Our target was a ferredoxin from Pseudomonadota.

Target sequence: MAYVVTDACIRCRYGECIEVCPQDAFREGPNFVVIDPHACANCALCEMVCPVQAIFPEQGLGDALRPFVALNASLARSWPRAVFRGPLPDADEWASKESKLAQLDAGTPEVRP

Starting minibinder sequence: NSPMSVAKAKRWSRKVVRHIWAAQDAAERNPGNRALARYARRFAGLFLAHFEIELQRVAPSERREVRRFLRRLLAQR

Backbone model:
């Protein structure tokens, strides 16, 4: 079981979750972060600090958000370890917006060995 | 599971304690806000419980040093 990042994070990426993760489980894309489910320690710290309440335990997801389980796992295989960078430039504009999956930039950063 | 160095344990502790202090400060500024006070207590409690779990990744001989570091951090507030 793991925690899962959902669409509320898209275009925001505040990054407080990265700071508190003891397992370095976050992976970073251009406008989103995901959790590697194999690294997650299930401590809930990331959920507590997320300014936009984007992070949930897998068991706490409703049906509409269930697809983010596989999305996190898939992107975590392609994306590099996250580094705290502060929020995206327009994070506050996007923080209150809903249903943001269409805004996801799923581009794969250059893979490092 | 994977080993954690003393340096990494200290860095992680400092980052999370900073968040604990911010939550406590917000609760102190808003003394009638019961939800905020509950949040601050819950966040600190979750960290302290998981600190002991993550500390098991540090070599046994170094765990006392990391615990002392955390106690000094918490005392600085």
């Amino acid at each position: 079981m793991a925690y899962v990042v959902t669409d509320a994070c898209i275009r925001c990426r505040y990054g407080e979750c990265i700071e508190v993760c003891p397992q370095d489980a976050f992976r970073e894309g251009p406008n989103f972060v995901v959790i590697d489910p194999h690294a997650c320690a299930n401590c809930a710290l990331c959920e507590m600090v997320c300014p936009v309440q984007a992070i949930f335990p897998e068991q706490g997801l409703g049906d509409a958000l269930r697809p983010f389980v596989a999305l996190n796992a898939s992107l975590a295989r392609s994306w590099p370890r996250a580094v705290f960078r502060g929020p995206l430039p327009d994070a506050d504009e996007w923080a209150s917006k809903e249903s943001k999956l269409a805004q996801l930039d799923a581009g794969t950063p250059e893979v490092r060995p | 599971n994977s080993p954690m160095s003393v340096a990494k344990a200290k860095r992680w502790s400092r980052k999370v304690v900073r968040h604990i202090w911010a939550a406590q400060d917000a609760a102190e500024r808003n003394p009638g806000n019961r939800a905020l006070a509950r949040y601050a207590r819950r966040f600190a409690g979750l960290f302290l419980a998981h600190f002991e779990i993550e500390l098991q990744r540090v070599a046994p001989s170094e765990r006392r040093e990391v615990r002392r570091f955390l106690r000094r951090l918490l005392a600085q507030r």

None of these binders was ever made or assayed, so every structure and outcome here is a computed prediction.

We began with the mutation Lys8Arg, on the binder's first helix, and the modelled interaction stayed about as strong as before. The lysine had formed a salt bridge with the target's Asp24, whereas the arginine made a hydrogen bond to the backbone of the target's Pro22. One polar contact had apparently been traded for another of similar worth, and we kept the lysine.

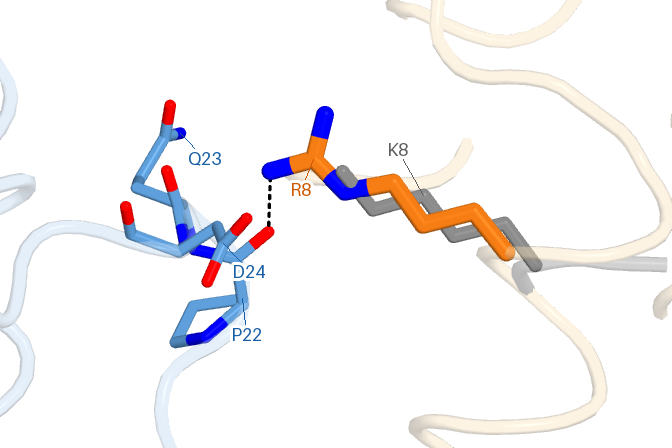
Lys8Arg is shown near target Pro22, Gln23 and Asp24, with the old side chain in gray, the new one in orange and the target's residues in blue. Each close-up shows one of several predicted models, with close polar atoms joined by dashes; the description keeps to bonds found in a majority of the models.

Two turns along that helix came Lys15His, which brought a large predicted loss. The lysine had rested against the target's Glu19, but with histidine the binder could not be placed reliably. Histidine is shorter and mostly uncharged, so it may have been a poor partner for an acidic side chain. The starting design remained the best so far.

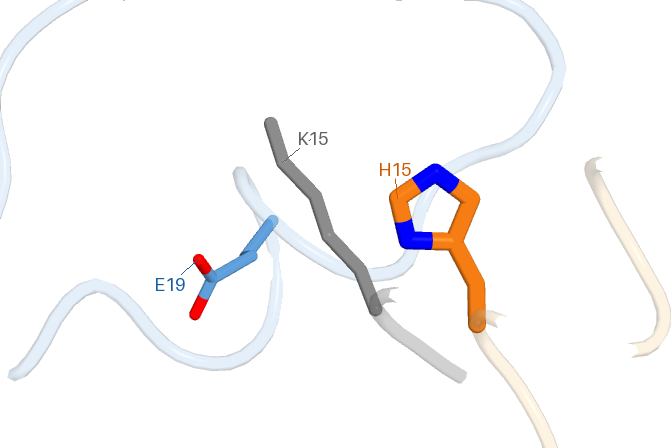
The binder's Lys15His mutation is shown beside target Glu19.

The next step, Val16Met, left the design about level by the score. Valine and methionine both lay against the target's Val20, so the longer side chain seemed to do the same hydrophobic job. Nearby, the binder's His19 lost its hydrogen bond to the target's Glu16, with no evident net cost. Valine stayed.

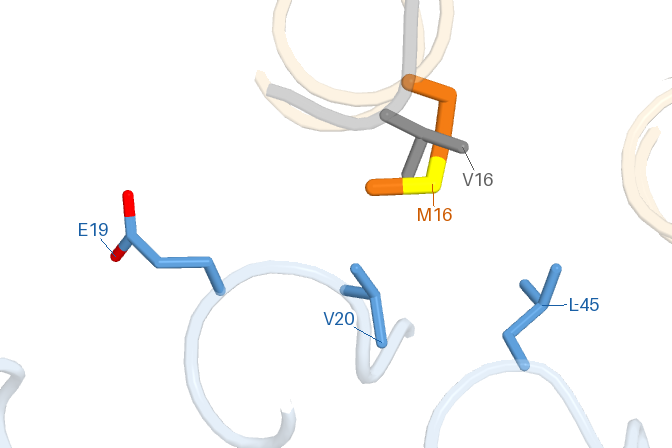
Val16Met is drawn with the target's Glu19, Val20 and Leu45.

On the binder's second helix, Glu54Phe and Arg57Glu went in together, and the modelled interaction got much weaker. Glu54 had touched the target's Pro22 and hydrogen-bonded to its Gln23, while Arg57 had bonded to the backbone of that same proline. The variant had no trustworthy bound arrangement. Neither phenylalanine nor a charged glutamate can donate a side-chain hydrogen bond to this target loop, but we could not divide the blame between them. Both were dropped.

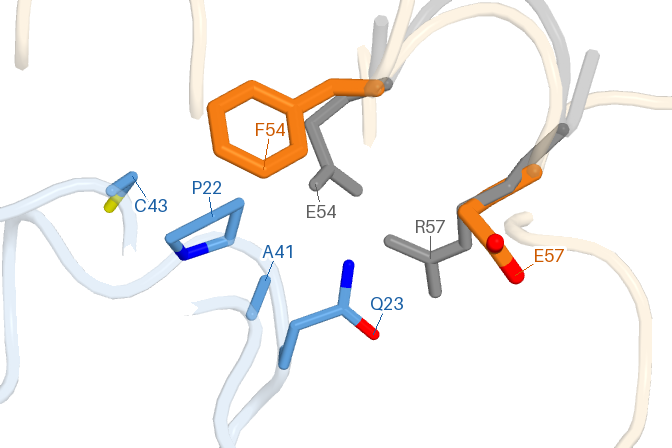
Glu54Phe and Arg57Glu appear with target Pro22, Gln23, Ala41 and Cys43.

Back on the first helix, Lys15Arg gave a predicted gain. Arginine lay against the target's Glu19, just as lysine had, and the binder's Trp12 picked up a contact with the target's Leu45. Taken with the histidine result, this suggested that a long, positively charged side chain suited the position, although no salt bridge appeared and the tryptophan's added packing may have contributed. Arg15 became part of the best design so far.

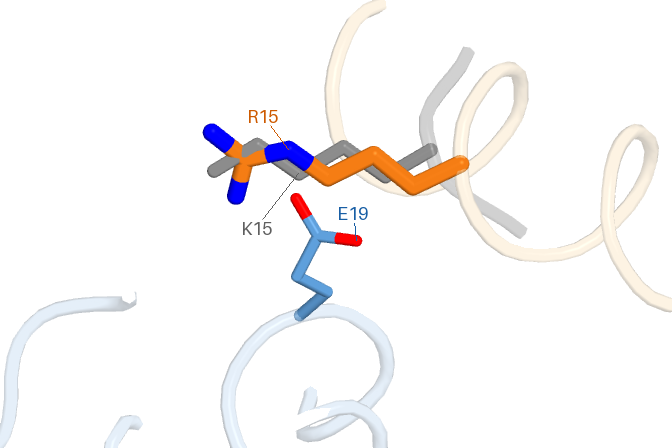
The binder's Lys15Arg mutation is shown beside target Glu19.

Then the tryptophan itself changed, in Trp12Met, and the result was far inferior by the score. Trp12 had spread across the target's Val20, Pro22 and Leu45 while hydrogen-bonding to the backbone of Val20. With methionine, the binder's placement became uncertain. Methionine is hydrophobic too, but it lacks the broad ring and the NH donor, and either could have mattered. We retained tryptophan.

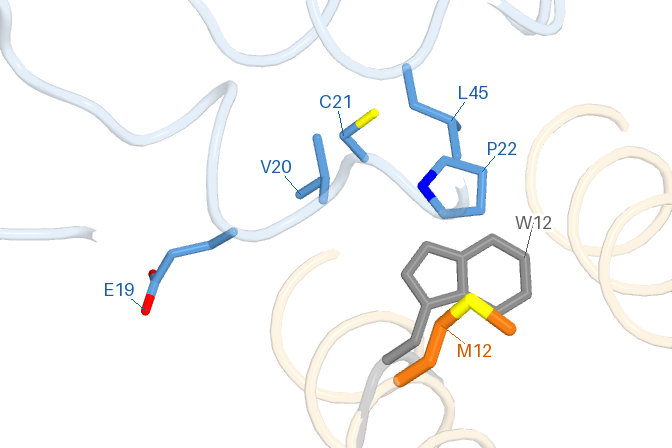
Trp12Met is overlaid on the earlier design's pose, with target Glu19, Val20, Cys21, Pro22 and Leu45.

With Phe43Ile, on the second helix, the modelled interaction became much weaker. The phenylalanine had covered a hydrophobic patch formed by the target's Leu45, Met48 and Val49, and no convincing complex emerged without it. A likely reading was that the shorter, branched isoleucine could not span the same surface. The mutation was discarded.

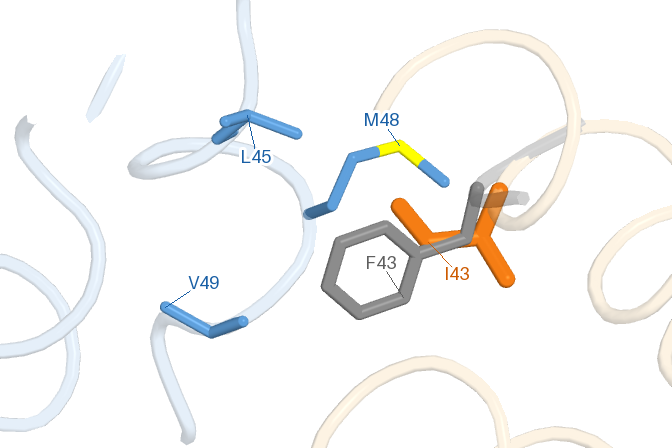
Phe43Ile is laid onto the earlier design's pose beside target Leu45, Met48 and Val49.

The following step was Glu54Met, and the predicted loss was large. Where glutamate had met the target's Pro22 and hydrogen-bonded to its Gln23, methionine made no lasting contact with the target. The binder's Arg57 gained a hydrogen bond to that glutamine, but this did not rescue the design. Perhaps a long, greasy side chain was ill suited to this polar spot. We went on with glutamate.

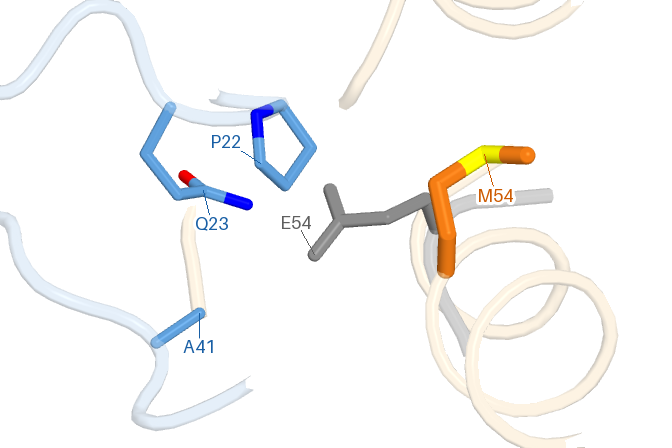
Glu54Met is shown with the target's Pro22, Gln23 and Ala41.

Next, the neighbouring mutations Arg42Tyr and Phe43Thr made the design much inferior by the score. Arg42 had leaned on the target's Met48, part of the patch under the binder's Phe43, and the double mutant could not be positioned with confidence. A small, polar threonine would plausibly cover that patch poorly, in keeping with the isoleucine result, but the tyrosine's share was unknown. Neither mutation was kept.

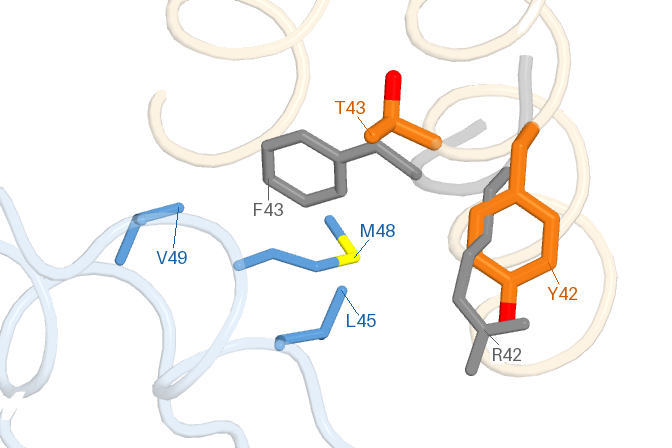
Arg42Tyr and Phe43Thr are drawn with target Leu45, Met48 and Val49.

Further along the second helix, His50Gln produced a large predicted gain. Histidine had sat against Cys43 in a target loop, and glutamine did the same, so the contacts did not explain the improvement. Glutamine is slimmer and more flexible than a histidine ring and may have fitted the loop more easily, but that was only a guess. The best design so far now carried both Arg15 and Gln50.

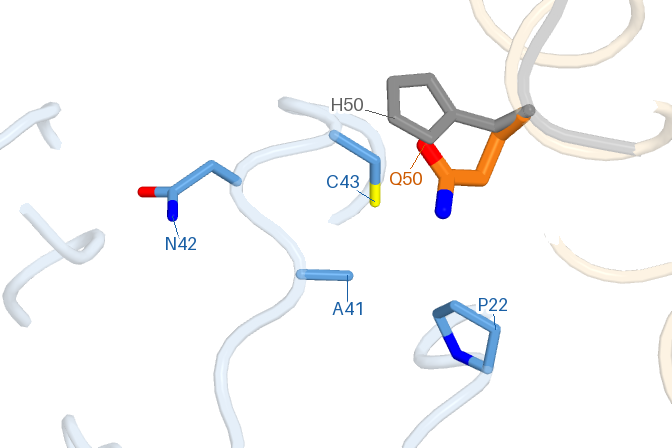
His50Gln appears with the target's Pro22, Ala41, Asn42 and Cys43.

On that background, Phe47Ile was paired with Glu54Met, and the modelled interaction got far weaker. The binder's Phe47 had only grazed the target's Leu45, while Glu54 had still engaged the target's Pro22 and Gln23. The variant had no dependable pose to inspect. Since Glu54Met had already done badly alone, it might have accounted for the loss, and we learned little about position 47. Both mutations were set aside.

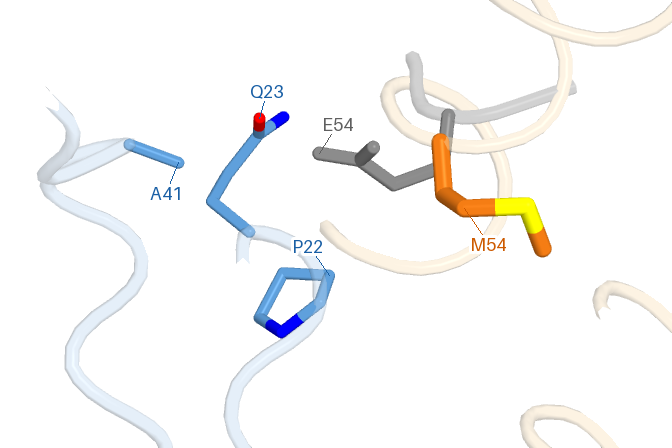
Glu54Met from this pair is overlaid on the earlier design's pose, near target Pro22, Gln23 and Ala41.

Tyr39Leu, toward the start of the second helix, gave no real predicted gain or loss. Tyrosine had both touched the target's Met48 and hydrogen-bonded to its backbone. Leucine preserved only the packing, which suggested that the hydrogen bond was dispensable as long as a side chain still lay along the methionine. The best design so far was unchanged.

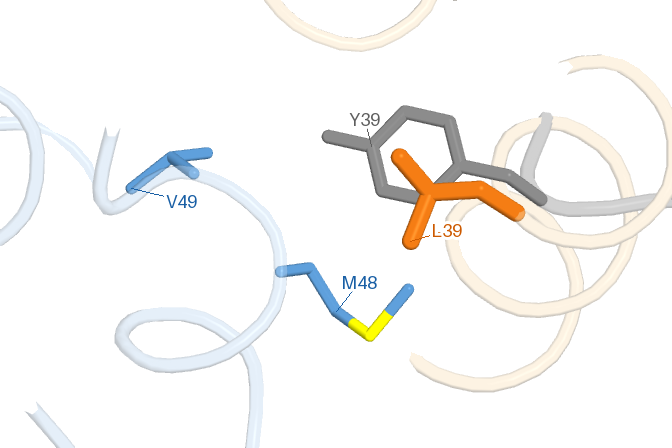
Tyr39Leu is shown beside the target's Met48 and Val49.

The next step combined Tyr39His with Glu54Ser and was superior by the score. Histidine kept both the packing and the backbone hydrogen bond at the target's Met48. Serine gave up glutamate's bond to the target's Gln23 and only brushed its Pro22, while the binder's Gln50 gained contacts with the target's Pro22 and Leu45. A small polar residue at 54 may have let the glutamine settle closer, but neither mutation was tried alone, so neither could claim the credit. Both were carried forward.

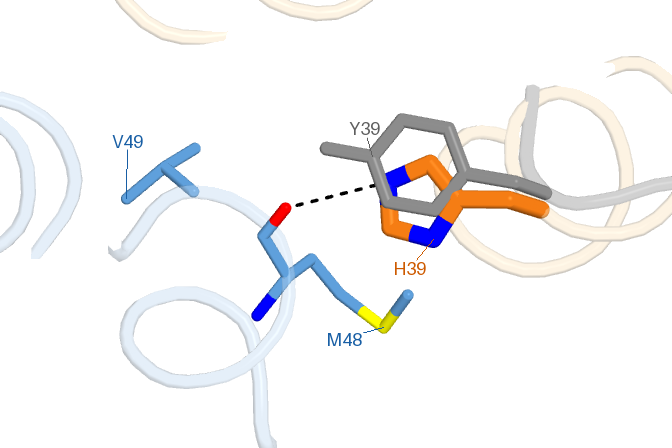
Tyr39His from this pair is shown beside the target's Met48 and Val49.

Lys8Ile and Phe43Glu, one on each helix, together led to a large predicted loss. Isoleucine could not reproduce lysine's salt bridge to the target's Asp24, and glutamate put a charge where phenylalanine had faced the target's Leu45, Met48 and Val49. No reliable binding geometry was found. Burying a carboxylate against hydrophobic residues is usually costly, which made position 43 a natural suspect, though both changes could have hurt. We kept neither.

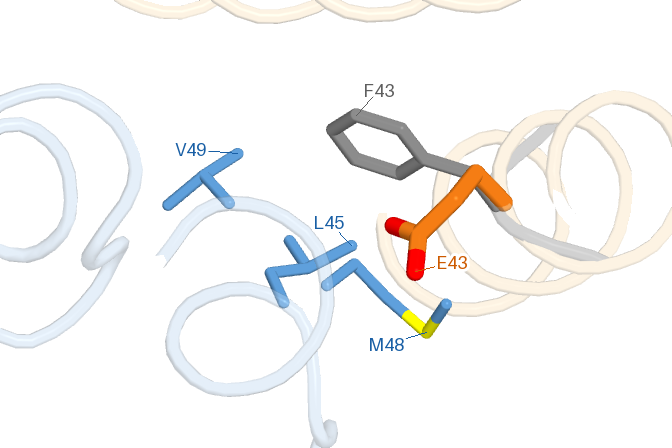
Phe43Glu is laid onto the earlier design's pose, with target Leu45, Met48 and Val49.

After Arg57Gln, the modelled interaction was essentially unchanged in strength. By this stage the binder's arginine was hydrogen-bonding to both the backbone of the target's Pro22 and its Gln23. Glutamine held on to Gln23 alone, so a neutral polar side chain seemed adequate here. With no advantage to the change, arginine remained.

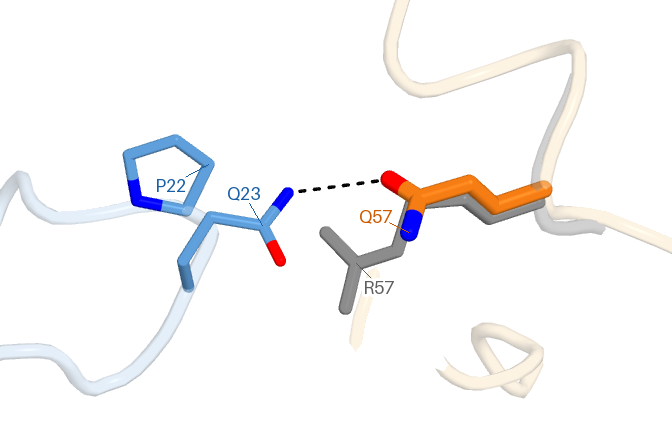
Arg57Gln is drawn with the target's Pro22 and Gln23.

Returning to position 39, His39Lys came out about equal by the score. Lysine lost the hydrogen bond to the backbone of the target's Met48 but still lay against that residue, presumably through the hydrocarbon part of its side chain. As with leucine, packing appeared to be enough. Histidine stayed in place.

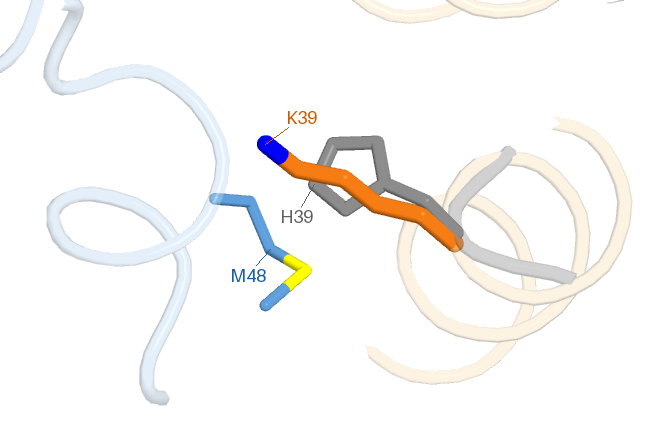
The binder's His39Lys mutation is shown beside target Met48.

Then came Phe43Leu with Gln50Phe, and the modelled interaction got weaker. Leucine reached the target's Met48 and Val49 but not its Leu45, and the new phenylalanine at 50 touched the target's Cys43 but not its Pro22 or Leu45. Elsewhere, the binder's Leu46 lost contact with the target's Ala44. The binder's His19 also lost a hydrogen bond to the target's Glu19, and exchanged packing against its Glu16 for a hydrogen bond. Thinner coverage around the target's Leu45 was a plausible cause, though the mutations could not be judged separately. Both were rejected.

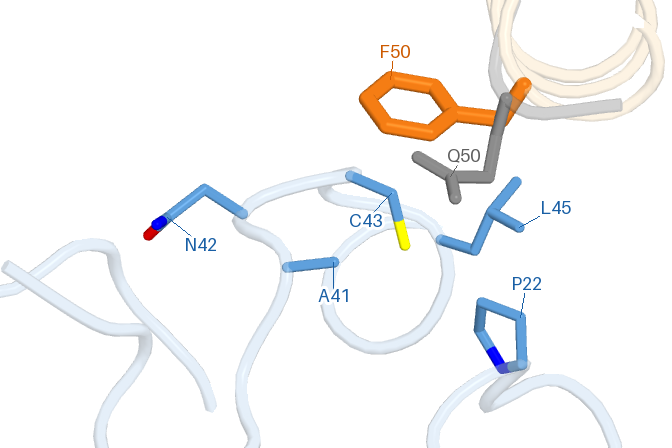
Gln50Phe appears with target Pro22, Ala41, Asn42, Cys43 and Leu45.

The best design overall therefore carried Lys15Arg, Tyr39His, His50Gln and Glu54Ser. It was far superior to the start by the score, and its interface was predicted with confidence.

Final sequence: NSPMSVAKAKRWSRRVVRHIWAAQDAAERNPGNRALARHARRFAGLFLAQFEISLQRVAPSERREVRRFLRRLLAQR

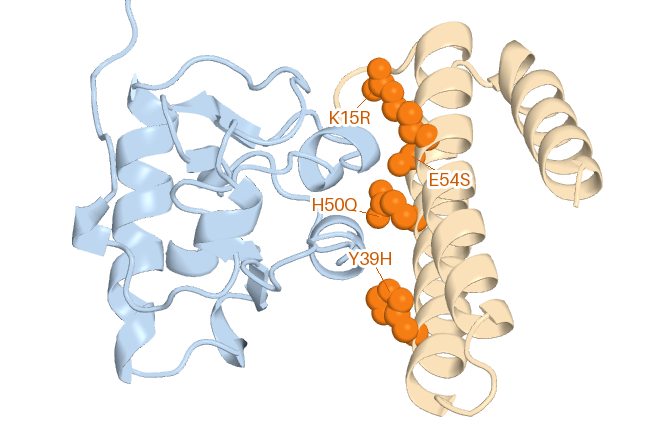
The whole final complex is shown with the target in pale blue, the binder in pale orange and the side chains that differ from the start as orange spheres.

So what did this target want from a binder? The predictions favored two aromatic anchors: Trp12 over the target's Val20, Pro22 and Leu45, and Phe43 over its Leu45, Met48 and Val49. The binder's Val16, His19, Arg42 and Leu46 packed around them. Glutamine was preferred at binder position 50, against the target's Pro22, Cys43 and Leu45, and arginine at 15, beside the target's Glu19.

Other binder positions were more forgiving. Lysine or arginine served at 8, valine or methionine at 16, and arginine or glutamine at 57, while 39 accepted varied side chains that all reached the target's Met48. At 54, the predictions allowed glutamate or, alongside His39, a small serine.

What they argued against was histidine at 15, a large hydrophobic residue at 54, and a smaller side chain at either aromatic anchor, even a hydrophobic one.